An antibody approaching this site on the divalent-cation tolerance protein CutA faced a largely helical surface crowded with arginine and lysine. These side chains end in a positive charge but have long hydrocarbon stems, and acidic and nonpolar residues lay among them. The problem was to cover that surface without stripping water from charges and leaving them unpartnered.

Target sequence: MTYLVVLVTAKDVREAKRISRLIVEKKLAACCNILSGVRSIYRWEGKVCEGREALLVIKTRRELFRPLEKEIRRVHSYRVPEIIALPLEKGSPAYLDWLSSVTRPLKRRLG

Starting antibody Fv: VH: QVQLQQSGTELVMPGASVKMSCKASGYIFTNADIHWVKQRPGQGLEWIGSIDPFFLETSHNEKFKGKATLTVDESSSTAYMQLSSLTSEDSAVYFCSRSEDFTLVMAYWGQGTSVTVSS VL: DIVLTQSPAILSVSPGERVSFSCRASQNVHTFLHWYQQRTNESPRLIIKYATTLQSGIPSRFSGSGSGTDFTLSINSVESEDIADYYCQQHGPSADTFGGGTKLELK

Folding the sequences together gives this model.
């Protein structure tokens, strides 16, 4: 069983909470931590730009990444949101068992 | 038992400010947003804004930016709304509402505070 | 801003009848739509959350359906205690909004 930590930026805490509730209620993620006050510094159109955002730290199973990403894109206010994943190399067995127990089985794609 | 107890009726002069309170009990105060909703006599519900007491961030209906200021005092589990530059249009009942824990759904409501701006 | 349009403004029904309340959103609100009941001189009361989920303590004669832009609240057999104003509400990316309300009254 393979797990992911998925990082998503949102324009503010209100949006972060809106996304977090949706994905947890749909069992696409087990847990979503929200950090406010994220300073974003990035390159855009030849310049170094900066802004203030919120960060979601999402824990889920690897096989749920695609439906998770799709649902986030549907409701996210950004046209091209940051949705990136890191493999969860190790976790406490009780936590990982819980993570699996509260996320939905991946439905077969039968069309 | 979740309870939201709002402060009492206010009779105020045009141009003044009023600050009303919403005392919360029966849950962890920082787990849920506090919303404020206006209702003029015989009229519908109008969302003013909300405050997240954990992150201390607010959202406002654009109509109420500059009119309503939302604050909280965690130590007393109390939310406040101040209305400034009062006019007769501000005469209404003002409700506070608590969201479900960690969501935006207005699940629990206070009894309302009536504000009358004298003519 | 997202506008919620409720229709009709007034529903007049006899006790025991089925009634449906309509709420249309100007933009896709997914399932972020909720229904409230407000009896005369009372605070609003949450009935349905996320379009279809019945709030704890609300009688099972209430139900909600819809997603996206078209939503319906239904009462399958109206009782006298159901006489109230009913509001839909959404929480979008920036702001919440309420519909204008539908008054339920008995004939």
């Amino acid at each position: 069983m393979t797990y992911l930590v998925v990082l998503v930026t949102a324009k503010d805490v209100r949006e972060a909470k809106r996304i977090s509730r949706l994905i947890v209620e749909k069992k696409l993620a087990a847990c979503c931590n929200i950090l406010s006050g994220v300073r974003s510094i990035y390159r855009w159109e030849g310049k170094v730009c900066e802004g203030r955002e919120a960060l979601l730290v999402i824990k889920t199973r690897r096989e749920l990444f695609r439906p998770l990403e799709k649902e986030i894109r549907r409701v996210h206010s950004y046209r091209v949101p940051e949705i990136i994943a890191l493999p969860l190399e190790k976790g406490s067995p009780a936590y990982l068992d819980w993570l699996s127990s509260v996320t939905r089985p991946l439905k077969r794609r039968l069309g | 038992q979740v309870q939201l107890q709002q402060s009492g009726t206010e009779l105020v002069m045009p141009g003044a400010s009023v600050k009303m309170s919403c005392k919360a009990s029966g849950y962890i105060f920082t787990n849920a947003d506090i919303h404020w909703v206006k209702q003029r006599p015989g009229q519908g519900l109008e969302w003013i804004g909300s405050i997240d007491p954990f992150f201390l961030e607010t959202s406002h209906n654009e109509k109420f930016k500059g009119k309503a200021t939302l604050t909280v005092d965690e130590s007393s589990s109390t939310a406040y709304m101040q209305l400034s530059s009062l006019t007769s249009e501000d005469s209404a009942v003002y409700f506070c509402s608590r969201s479900e824990d960690f969501t935006l759904v207005m699940a629990y409501w206070g009894q309302g505070t009536s504000v009358t701006v004298s003519s | 801003d997202i506008v919620l349009t409720q229709s009709p403004a007034i529903l007049s029904v006899s006790p025991g009848e089925r009634v449906s309340f309509s709420c249309r959103a100007s933009q896709n609100v997914h399932t972020f739509l909720h229904w409230y009941q407000q009896r005369t001189n009372e605070s609003p009361r949450l009935i349905i959350k996320y379009a279809t989920t019945l709030q704890s303590g609300i009688p099972s004669r209430f139900s909600g359906s819809g997603s996206g832009t078209d939503f319906t609240l239904s009462i399958n057999s109206v009782e006298s205690e159901d006489i109230a104003d009913y509001y839909c509400q959404q929480h979008g990316p920036s702001a919440d909004t309420f519909g204008g309300g539908t008054k339920l009254e008995l004939k």

Heavy-chain residues carry the prefix H:, light-chain residues L:, and target residues none, with numbering sequential along each chain. All structures and binding outcomes were computed, and none was measured experimentally. Each step was compared with the best design so far, called the reference.

## Step 1: H:S59I and L:Y50L

This pair of swaps greatly reduced predicted binding. H:S59 in CDR-H2 had only grazed R14, while L:Y50 in CDR-L2 had rested against R21. Leucine lacks the aromatic face that suits an arginine, and isoleucine added nonpolar bulk near a charge. Either could have mattered, but the variant had no reliable pose to inspect.

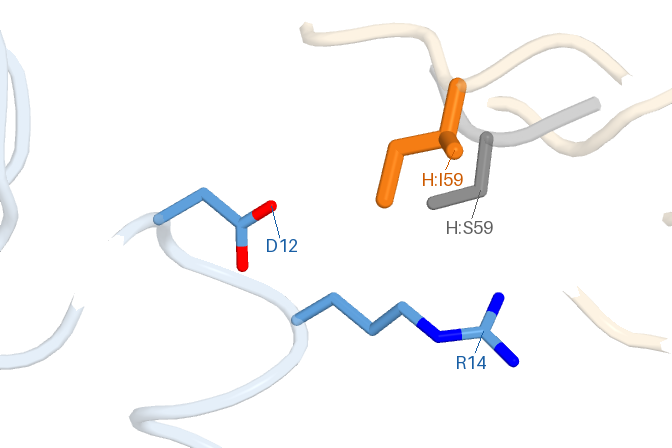
H:S59I near target D12 and R14, with the old side chain gray, the new one orange and target residues blue. In every panel, a dashed line is a polar contact in that particular model; some don't hold up in repeat predictions, and the text doesn't count them.

## Step 2: L:H30F

With L:H30F alone, the design ranked far worse. The CDR-L1 histidine had lain against V75, and the model could not place the variant with confidence. Phenylalanine might seem a natural partner for valine, so the result suggested that histidine's smaller size or hydrogen-bonding nitrogens mattered here.

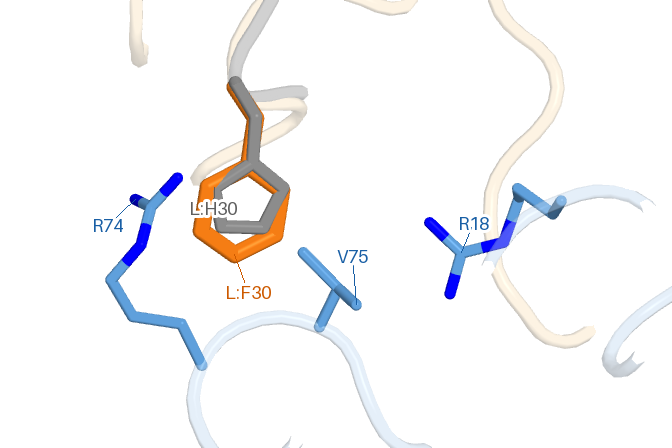
L:H30F with target R18, R74 and V75.

## Step 3: H:D33W and L:P93R

The calculation strongly disfavored H:D33W with L:P93R. H:D33 in CDR-H1 had formed a salt bridge with K17. L:P93 in CDR-L3 had touched R18 and made backbone hydrogen bonds to K11 and R14. No dependable pose emerged. Removing an acid and adding a base both plausibly clashed with the site's positive charge.

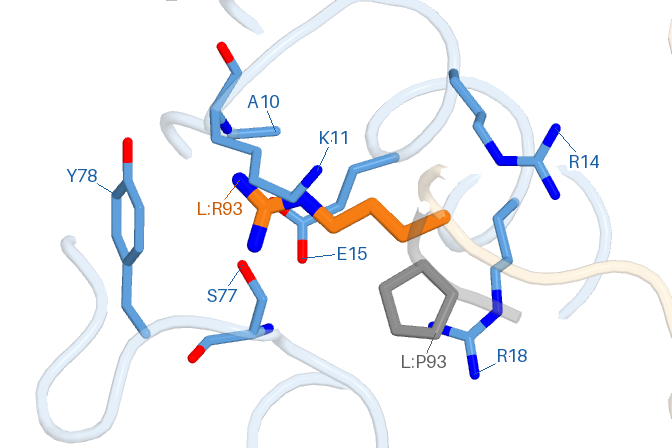
L:P93R laid onto the reference pose, with target K11, R14, E15, R18 and S77 among the residues drawn.

## Step 4: H:F55Y and L:P93E

Together, H:F55Y and L:P93E gave what was expected to be a much weaker binder. H:F55 in CDR-H2 had nestled against V13, I34 and S36, a mostly nonpolar patch where a hydroxyl might be awkward. Glutamate, meanwhile, removed proline's constraint on CDR-L3. The pose was uncertain, and this step could not separate the two effects.

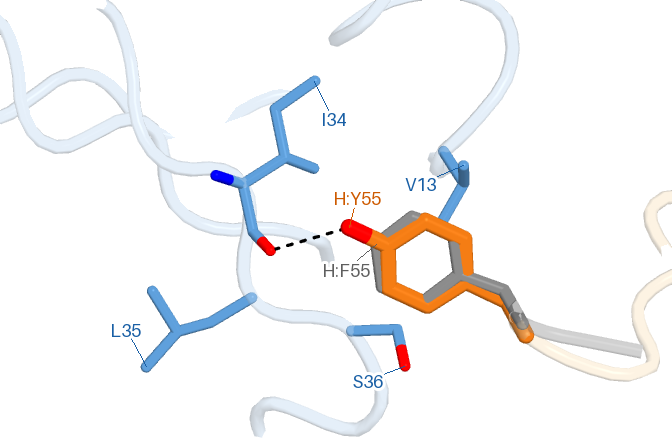
H:F55Y with target V13, I34, L35 and S36.

## Step 5: H:S50G and H:D52G

The double glycine variant underperformed badly in silico. H:S50 had merely brushed R14, but H:D52 had been another salt-bridge partner of K17. Losing that charge and loosening CDR-H2 were both reasonable explanations, though no trustworthy structure was available to check them.

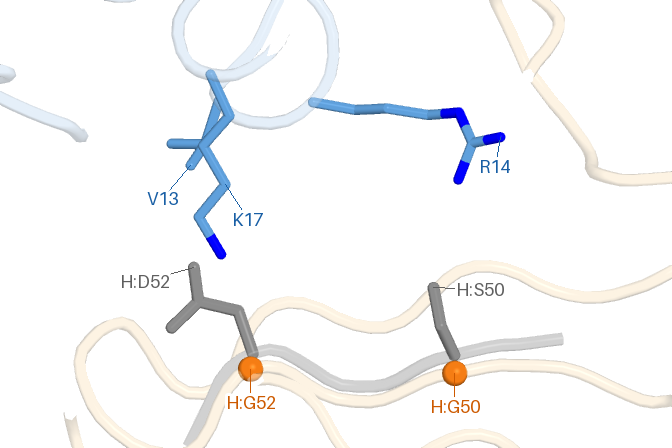
H:D52G and H:S50G with target V13, R14 and K17.

## Step 6: H:L104Y

Predicted binding fell with H:L104Y. This CDR-H3 leucine had made only light contact with R14 and K17, and the variant's placement was unresolved. A larger, rigid ring may have fitted poorly between those side chains: light contact need not mean spare room.

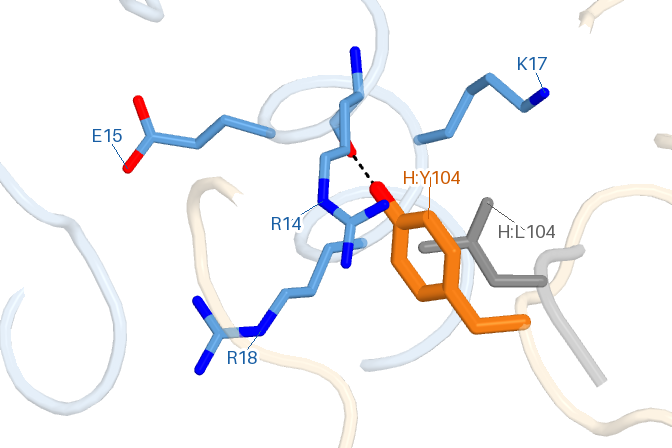
H:L104Y with target R14, E15, K17 and R18.

## Step 7: H:D52R and H:L104Q

Combining H:D52R with H:L104Q ranked far below the reference. The first swap turned an acidic partner of K17 into a like charge, and the second put a polar amide where leucine had skirted R14 and K17. Repulsion was the simplest inference, but it stayed unconfirmed without a credible pose or a single-swap comparison.

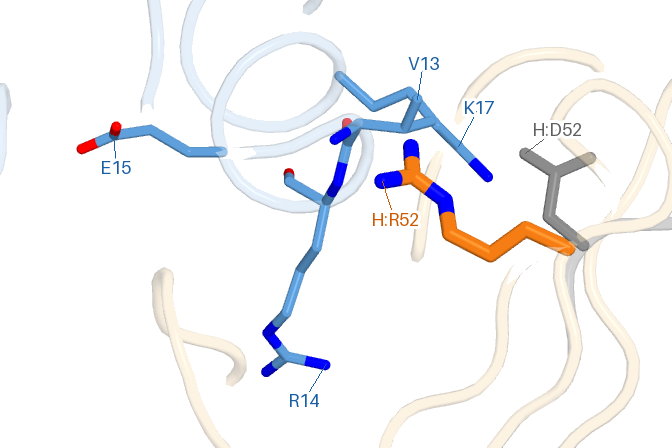
H:D52R laid onto the reference pose, with target V13, R14, E15 and K17.

## Step 8: L:S94N

L:S94N left predicted binding essentially unchanged. The CDR-L3 serine had sat at the fringe of K11 and R14, and asparagine made a hydrogen bond to K11. Such a bond may do little more than replace one to water. The starting design remained the reference.

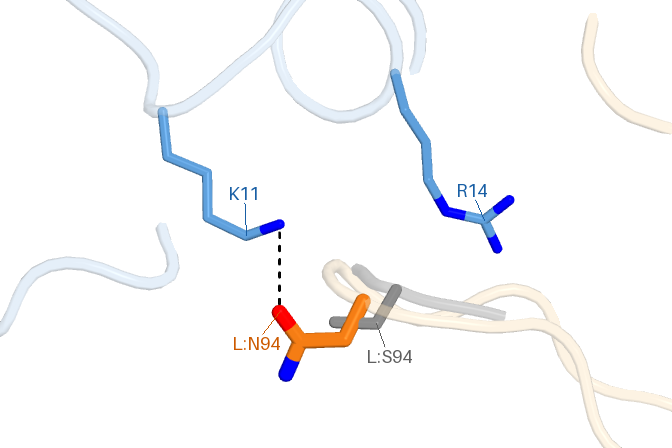
L:S94N with target K11 and R14.

## Step 9: L:H91Y and L:P93Q

These CDR-L3 swaps were heavily disfavored by the calculation. L:H91 had made a backbone hydrogen bond to R18, and L:P93 had done likewise with K11 and R14. Backbone contacts depend on loop shape, which a bulkier ring or the loss of proline could have disturbed. The model settled on no convincing arrangement.

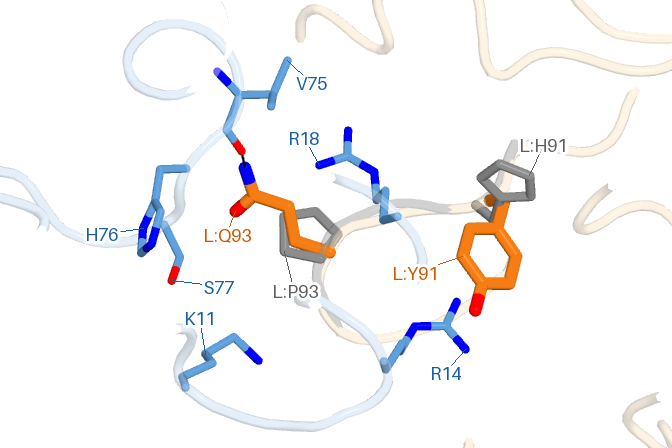
L:P93Q and L:H91Y with target K11, R14, R18, V75, H76 and S77.

## Step 10: H:E57L and H:L104Y

Pairing H:E57L with H:L104Y cut predicted binding sharply. H:E57 in CDR-H2 had leaned on V13, and the variant again lacked a reliable pose. Since H:L104Y alone had done less harm in step 6, H:E57L probably added its own cost. Leucine could suit valine, but it gave up a negative charge facing a basic site.

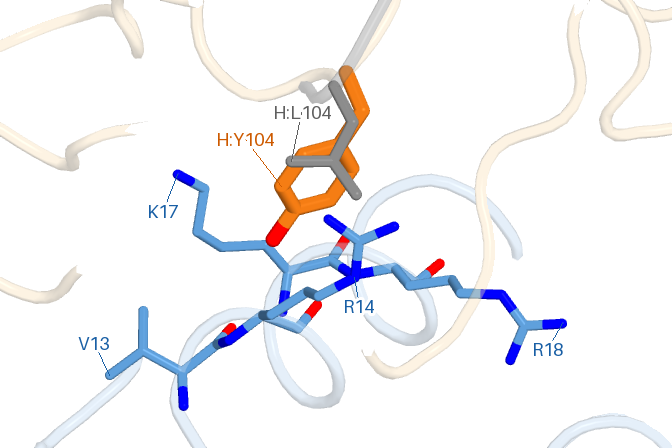
H:L104Y laid onto the reference pose, with target V13, R14, K17 and R18.

## Step 11: L:T31E and L:A95S

L:T31E with L:A95S improved predicted binding, and both were carried into a new reference. L:T31 in CDR-L1 had made no consistent target contact, whereas glutamate formed salt bridges with K26 and R74, despite lying near the acidic E71. L:S95 in CDR-L3 kept alanine's backbone hydrogen bond to R14. Nearby, L:H91 gained contact with R18 and L:F32 lost contact with L22.

The new charge pairing was the likelier source of the gain, although neither swap was tried alone.

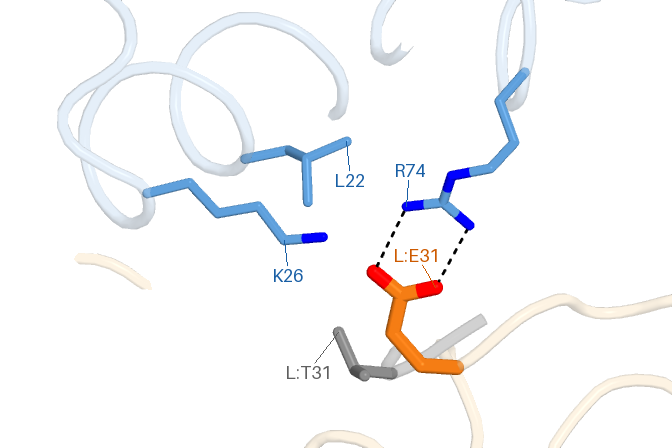
L:T31E with target L22, K26 and R74.

## Step 12: L:H91E

The L:H91E variant outperformed the reference in silico and replaced it. Histidine had been lying against R18. Glutamate kept that contact and added a salt bridge and a backbone hydrogen bond to the same arginine, apparently suiting both its stem and its charged tip.

Neighboring contacts shifted too. H:L104 moved from K17 and R21 toward R14, H:T103 met R21, and L:P93 lost touch with R18.

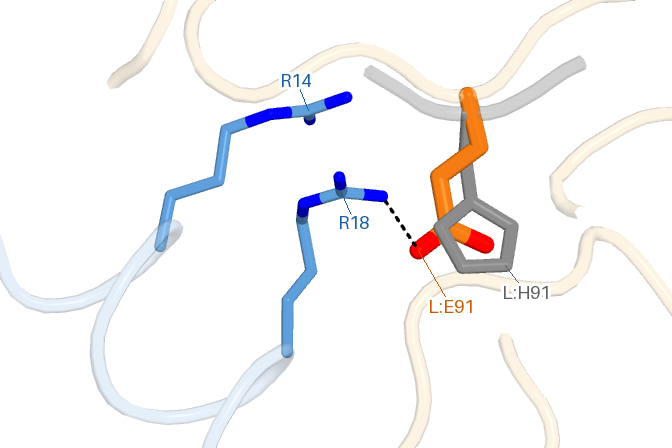
L:H91E with target R14 and R18.

## Step 13: H:S59D and H:L104R

With H:S59D and H:L104R, the design ranked worse. Where serine had hardly reached R14, H:D59 formed a salt bridge with it but also approached the acidic D12. H:L104 had rested on R14 and R18, and arginine kept only the R14 contact, bringing like charges together.

The L:E91 salt bridge to R18 disappeared, as did the contact of L:P93 with S77 and a hydrogen bond from L:S94 to K11. The added ion pair seemed outweighed by repulsion and these losses.

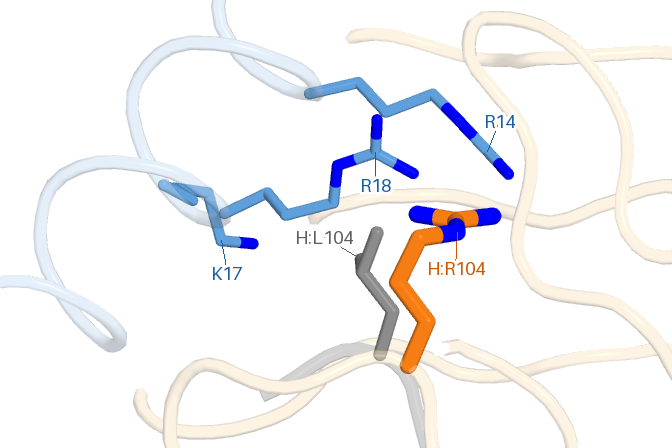
H:L104R with target R14, K17 and R18.

## Step 14: L:P93E

On its own, L:P93E ranked about level with the reference and was not kept. Glutamate preserved proline's contact with S77 and added a backbone hydrogen bond to K11, but formed no salt bridge. This tolerance cast suspicion on H:F55Y in step 4, although the surrounding light chain had since changed.

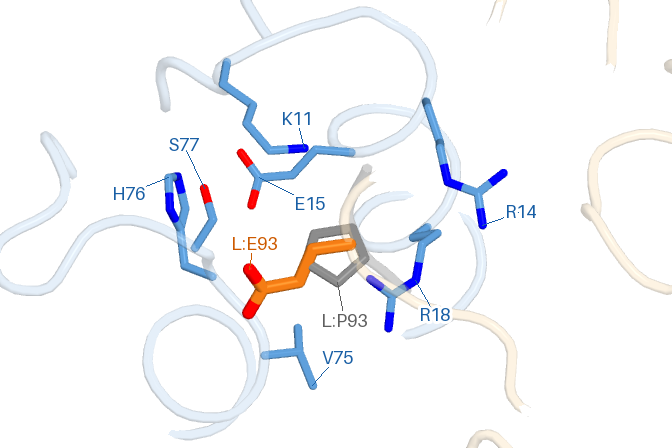
L:P93E with target K11, R14, R18 and S77 among the residues drawn.

## Step 15: L:E91A

L:E91A was expected to give a weaker binder. Alanine retained the backbone hydrogen bond to R18 but lost the salt bridge and side-chain packing. New contacts, a backbone hydrogen bond from H:D101 to R21 and L:P93 against R18, did not compensate. This supported the inference that the glutamate side chain itself was valuable.

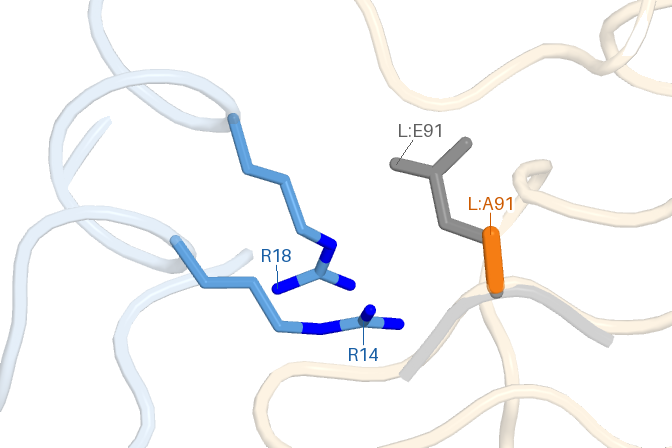
L:E91A with target R14 and R18.

## The final design and the site's preferences

The best design came from step 12 and carried L:T31E, L:H91E and L:A95S. It ranked far better than the start, with a confidently predicted interface.

Final sequence: VH: QVQLQQSGTELVMPGASVKMSCKASGYIFTNADIHWVKQRPGQGLEWIGSIDPFFLETSHNEKFKGKATLTVDESSSTAYMQLSSLTSEDSAVYFCSRSEDFTLVMAYWGQGTSVTVSS VL: DIVLTQSPAILSVSPGERVSFSCRASQNVHEFLHWYQQRTNESPRLIIKYATTLQSGIPSRFSGSGSGTDFTLSINSVESEDIADYYCQQEGPSSDTFGGGTKLELK

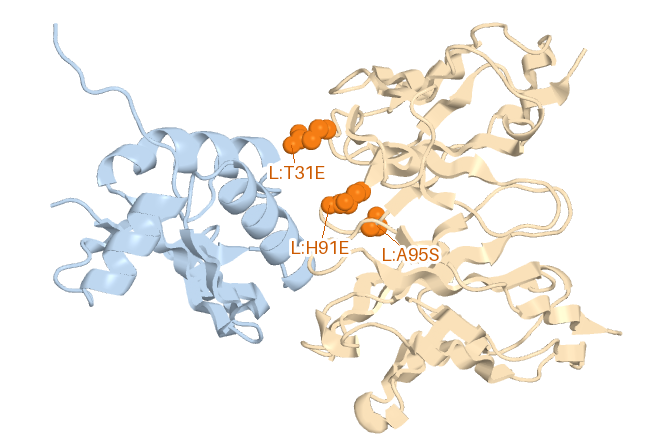
The final complex, with the target pale blue, the binder pale orange and side chains that differ from the start as orange spheres.

The predictions favored acids placed directly against the target's bases. The clearest case was L:E91 at R18, joined by L:E31 at R74. The final model also paired H:D33 and H:D52 with K17, L:D96 with R14, and H:E57 with R52.

Around these charges, the favored design kept H:F55 on the V13 and I34 patch, L:F32 against R18 and V75, and leucine at H:104 along R14 and R18. L:H30 touched V75 and hydrogen-bonded to the R74 backbone, which phenylalanine's ring could not do. CDR-L3 held R14 through backbone hydrogen bonds at L:G92 and L:S95, while L:E93 and L:N94 were tolerated without benefit.

The calculations disfavored larger rings at L:30 and H:104 and trimming L:E91 to alanine. On the less certain evidence of paired swaps, they also argued against introducing arginine or removing the acids that partnered K17.